Tuning a nanobody against a DsrE/DsrF-like protein

A phenylalanine sits on a strand of this target, a DsrE/DsrF-like family protein from Cytophagales, offering a greasy ring in a site rich in charged side chains and accessible backbone. A script mutated a nanobody against this site, each step building on the best design so far, the baseline. All structures and binding effects here were predicted rather than measured.

Target sequence: MKRSFLLTLFLIFGLGATWAQNNKTKQHKVVIQLTTPDTAAYRALSKQLNNLISVWKDADVVVVVHNKGINMLKKNTSNVSEEIKQLSGRGVKFLACEFTMQQQKLTKEDMLEGIFYTPYGLIEIITRQENGYHYLKGGF

Starting nanobody: QVQLVESGGALVQPGGSLRLSCAASGFTSRITVMRWYRQAPGKEREWVAGMIVSDDIKSYEDSVKGRFTISRDDARNTVYLQMNSLKPEDTAVYYCNVNARDSYWGQGTQVTVSS

Numbering runs sequentially along each chain, without an antibody scheme. Initially, the binder's I52, I57 and S59 in CDR2 rested against that phenylalanine, F116, while CDR3 reached the target's K57, D58 and G89.

Step 1. The binder bearing R35S in CDR1 and K58P in CDR2 was predicted to engage the target far less tightly than the baseline. R35 had hydrogen-bonded to the backbone of target S88, while K58 only grazed target F116. The variant had no reliable placement. Serine's short reach or proline's backbone constraint could have been responsible.

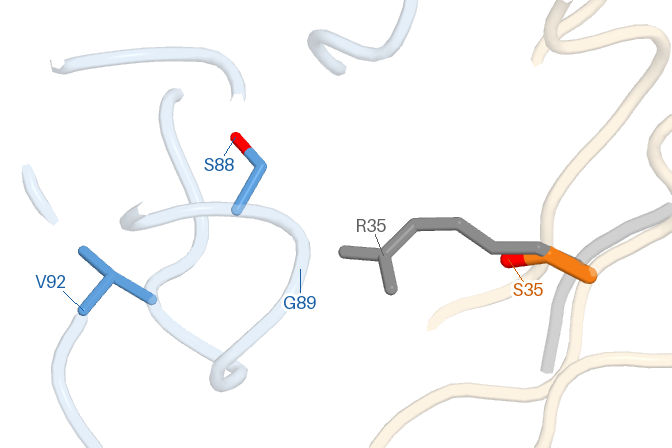
R35S laid onto the earlier pose near target S88, G89 and V92, with the old side chain gray, the new one orange and target residues blue. In every panel, a dashed line is a polar contact in that particular model; some don't hold up in repeat predictions, and the text doesn't count them.

Step 2. With V33A in CDR1 and R101H in CDR3, affinity was estimated to be higher than the baseline's. The pose shifted, and position 33 moved from target K93 to F116. H101 gave up arginine's salt bridge to target D58 but hydrogen-bonded to the K57 backbone. The binder's R35 switched its backbone partner from S88 to G114. Smaller side chains may have allowed a better fit, and both mutations were kept.

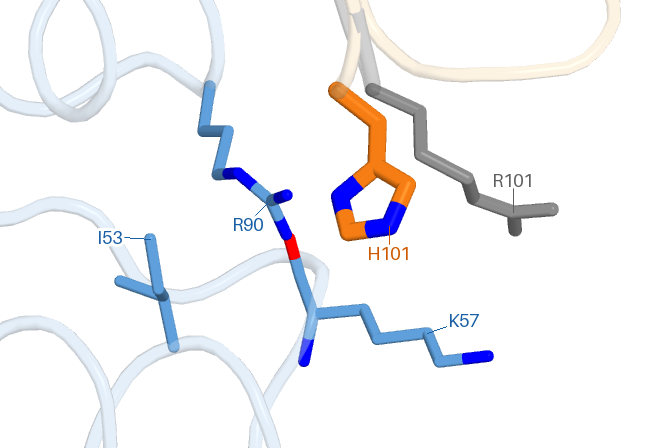
R101H near target I53, K57 and R90, with the old binder laid onto the new pose.

Step 3. S103V in CDR3: a far worse binder, by prediction. S103 had nestled against target G89, their backbones sharing a hydrogen bond, and no convincing complex emerged with valine. Valine has the same backbone groups, so its branched bulk or missing hydroxyl was the likelier problem.

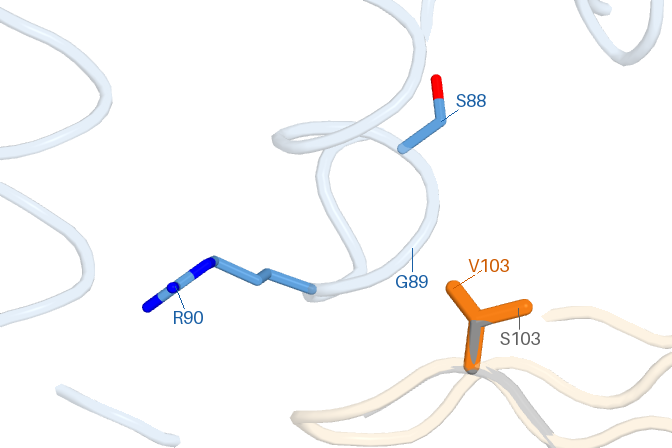
S103V laid onto the earlier pose beside target S88, G89 and R90.

Step 4. So, R35Q with S54R versus the baseline: the variant was modelled to bind far more weakly. The binder's R35 had bonded to the target's G114 backbone and leaned on F116, while S54 in CDR2 skimmed target D60, K93 and Y133. The new arrangement was uncertain. Glutamine may have fallen short of arginine's reach, or R54 may have crowded the interface.

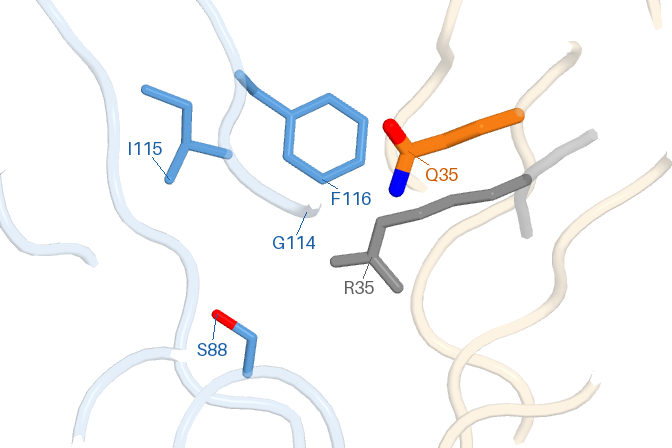
R35Q with target S88, G114, I115 and F116.

Step 5. Once A33G and I57V were in the sequence, predicted affinity was lower. The binder's A33 had touched target F116, and I57 had covered both L95 and F116. Each mutation removed a carbon from this hydrophobic patch, plausibly loosening it, though there was no dependable structure to confirm that.

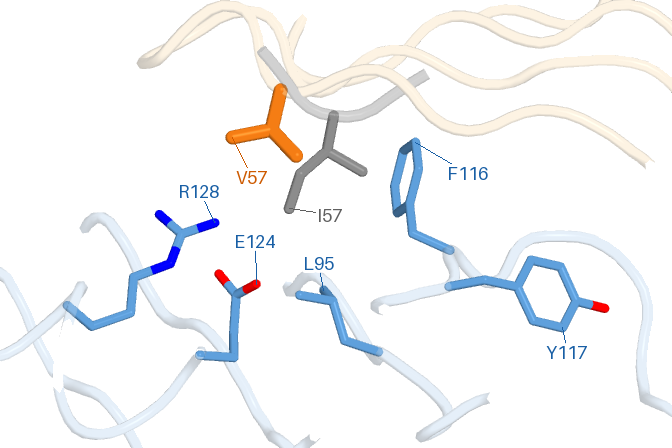
I57V among target L95, F116, Y117, E124 and R128.

Step 6. Against the baseline, R35Y with S54Y likely lost on binding, by a wide computed margin. Bulky rings replaced both the arginine that held target G114 and F116 and the small serine near target K93, and the variant could not be placed with confidence. Every replacement of R35 so far had fared badly, although always alongside another mutation.

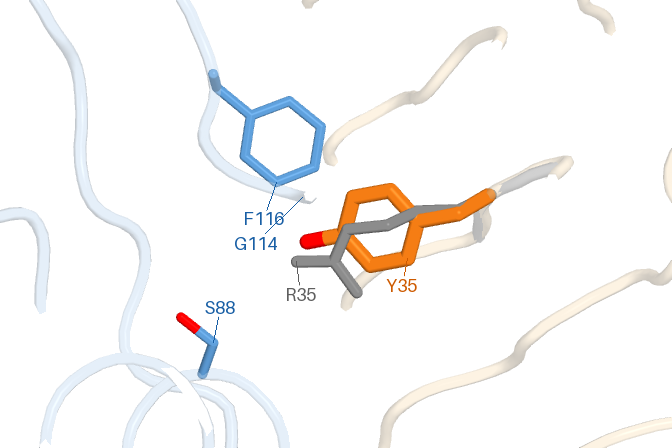
R35Y laid onto the earlier pose near target S88, G114 and F116.

Step 7. The binder bearing R30S and H101R was predicted to hold the target far less tightly than the baseline. R30 in CDR1 had lain against target Q27, and H101 had bonded to the target's K57 backbone. No trustworthy pose remained. Arginine had been accommodated at 101 originally, so perhaps it suited the shifted pose poorly, or shortening R30 mattered.

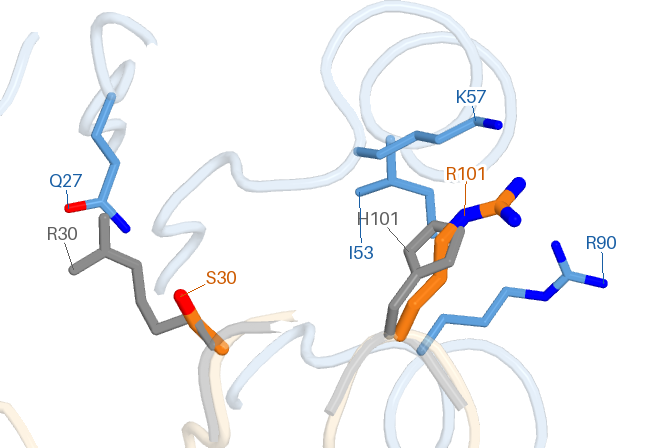
H101R and R30S laid onto the earlier pose near target Q27, I53, K57 and R90.

Step 8. The T32K variant's affinity was estimated to be far higher than the baseline's. Threonine at this CDR1 position had only brushed target G91 and K93. Lysine hydrogen-bonded to the backbone of target K57, A59 and R90 and lay along D58 and G91. Its long chain probably delivered a positive amine to carbonyl oxygens that threonine could not reach. The binder's R30 also gained bonds to target T25 and D58, though some contacts elsewhere lapsed. T32K joined the baseline.

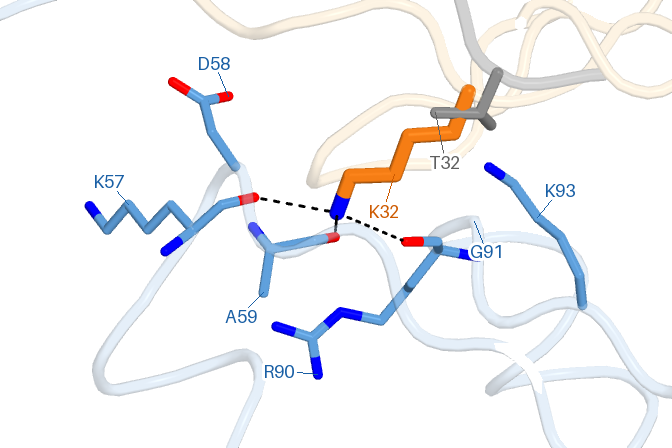
T32K with target K57, D58, A59, R90, G91 and K93.

Step 9. M34V in CDR1 with I57R in CDR2: a better predicted binder. The binder's R57 traded contact with target F116 for a hydrogen bond to the Y117 backbone and a salt bridge to E124, despite the positive R128 nearby. M34 had lacked a steady partner, whereas V34 met W19 on a target loop, as did framework residues A24 and V79. Either the charge pairing or the burial of tryptophan could explain the gain, and both mutations were carried forward.

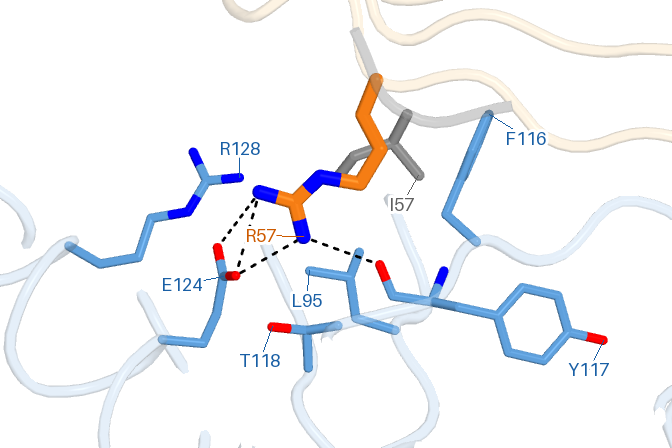
I57R with target F116, Y117, E124, R128 and their neighbours.

Step 10. So, M51K with H101D versus the baseline: they were expected to bind about the same. Position 51 in CDR2 scarcely reached target F116 either way. D101 kept only a trace of histidine's contacts with target K57 and R90, and some packing around W19 disappeared. A new salt bridge from binder R30 to target D58 may have compensated. The baseline stayed.

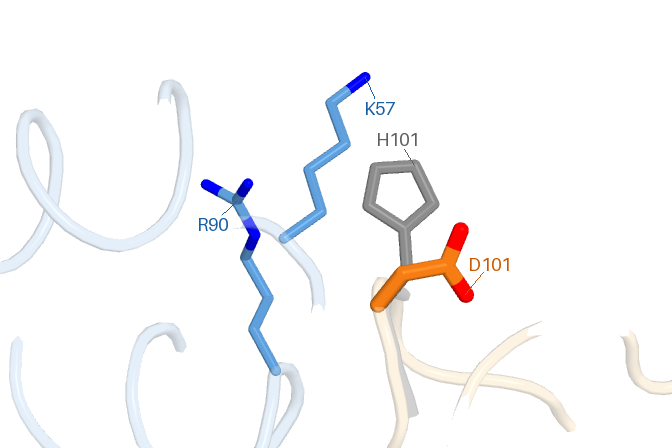
H101D beside target K57 and R90.

Step 11. Once S29N and V53I were in the sequence, computed affinity was essentially unchanged. Glancing contacts became a hydrogen bond from N29 in CDR1 to target D58, and packing from I53 in CDR2 against target W19. The binder's V34 lost W19, however, perhaps offsetting those gains. Neither mutation was kept.

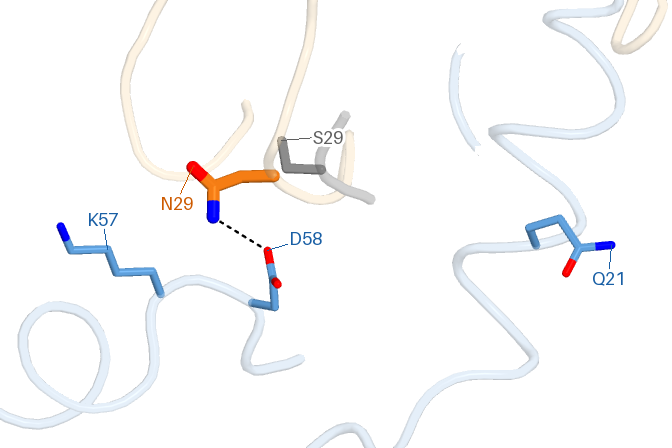
S29N near target Q21, K57 and D58.

Step 12. Against the baseline, K32G with R57Q was predicted to lose heavily on binding. Glycine surrendered lysine's bonds to the backbone of target K57 and R90. Glutamine preserved the bond to target Y117 but not the E124 salt bridge. Step 8 suggested that losing lysine was a major cost, although this pair could not separate the effects.

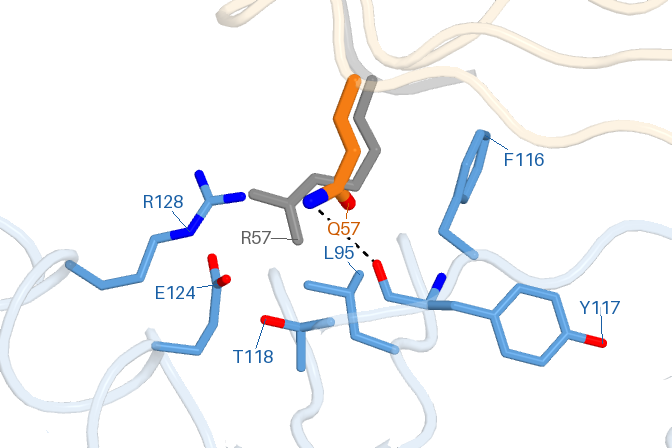
R57Q with target F116, Y117, E124, R128 and their neighbours.

Step 13. The binder bearing R30Y and D55E was modelled to engage the target about as tightly as the baseline. Tyrosine retained arginine's links to target T25, Q27 and D58. E55 in CDR2, like aspartate, paired with target R128 while sitting near the negative E124. The chemistry was largely conserved, and the baseline stood.

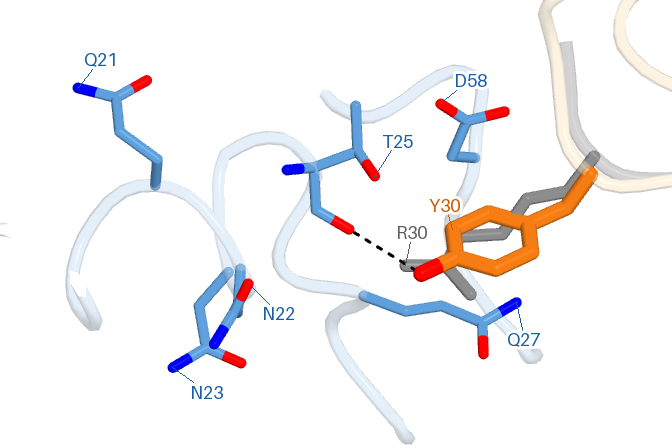
R30Y near target Q21, T25, Q27 and D58.

Step 14. The R30N variant's affinity was estimated to be close to the baseline's. Asparagine let go of target Q21, T25 and Q27, but still touched D58 and bonded to it through the binder's backbone. Arginine's longer reach therefore seemed dispensable in this design. The mutation was not adopted.

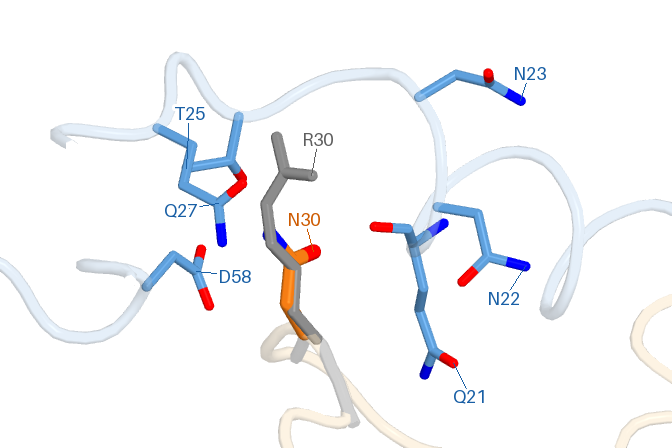
R30N near target Q21, T25, Q27 and D58.

Step 15. I31Y in CDR1 with S59M in CDR2: a far worse predicted binder. I31 had rested on target W19, but tyrosine found no stable partner, and the binder's A24, V34 and R72 lost W19 too. Methionine still touched target F116 and Y117 but lacked serine's hydrogen bond to the I115 backbone. Either disruption could have driven the drop.

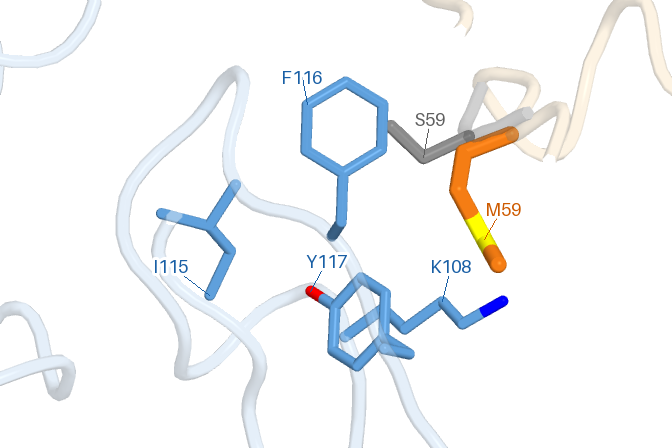
S59M with target K108, I115, F116 and Y117.

The best design was the one from step 9, carrying T32K, V33A, M34V, I57R and R101H. It was predicted to bind far better than the start, with a confidently modelled interface.

Final nanobody: QVQLVESGGALVQPGGSLRLSCAASGFTSRIKAVRWYRQAPGKEREWVAGMIVSDDRKSYEDSVKGRFTISRDDARNTVYLQMNSLKPEDTAVYYCNVNAHDSYWGQGTQVTVSS

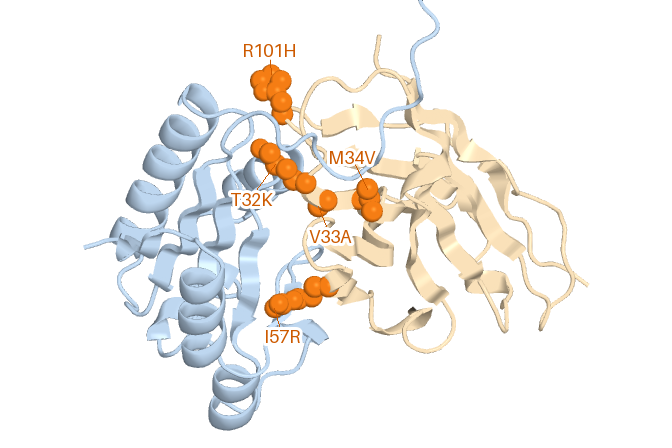
The final complex, with the target pale blue, the binder pale orange and side chains that differ from the start as orange spheres.

For this target, the predictions favored side chains that donate hydrogen bonds to its backbone. The clearest case was lysine at binder position 32, reaching target K57 and R90. Paired mutations also supported arginine at 35 for target S88 and G114, serine at 59 for target I115, and arginine at 57 for target Y117 and the charge of E124. Hydrophobic contacts completed the interface, with the binder's I52 on F116 and its I31 and V34 on W19. Alanine at 33 and histidine at 101 were favored together.

Binder positions 29, 30, 51, 53, 55 and 101 tolerated some substitutions in the final design without predicted benefit. The predictions argued against valine in place of the small S103 and, less specifically, against replacing R35, stripping the side chain from 32, or adding bulk at 31, 54 or 59.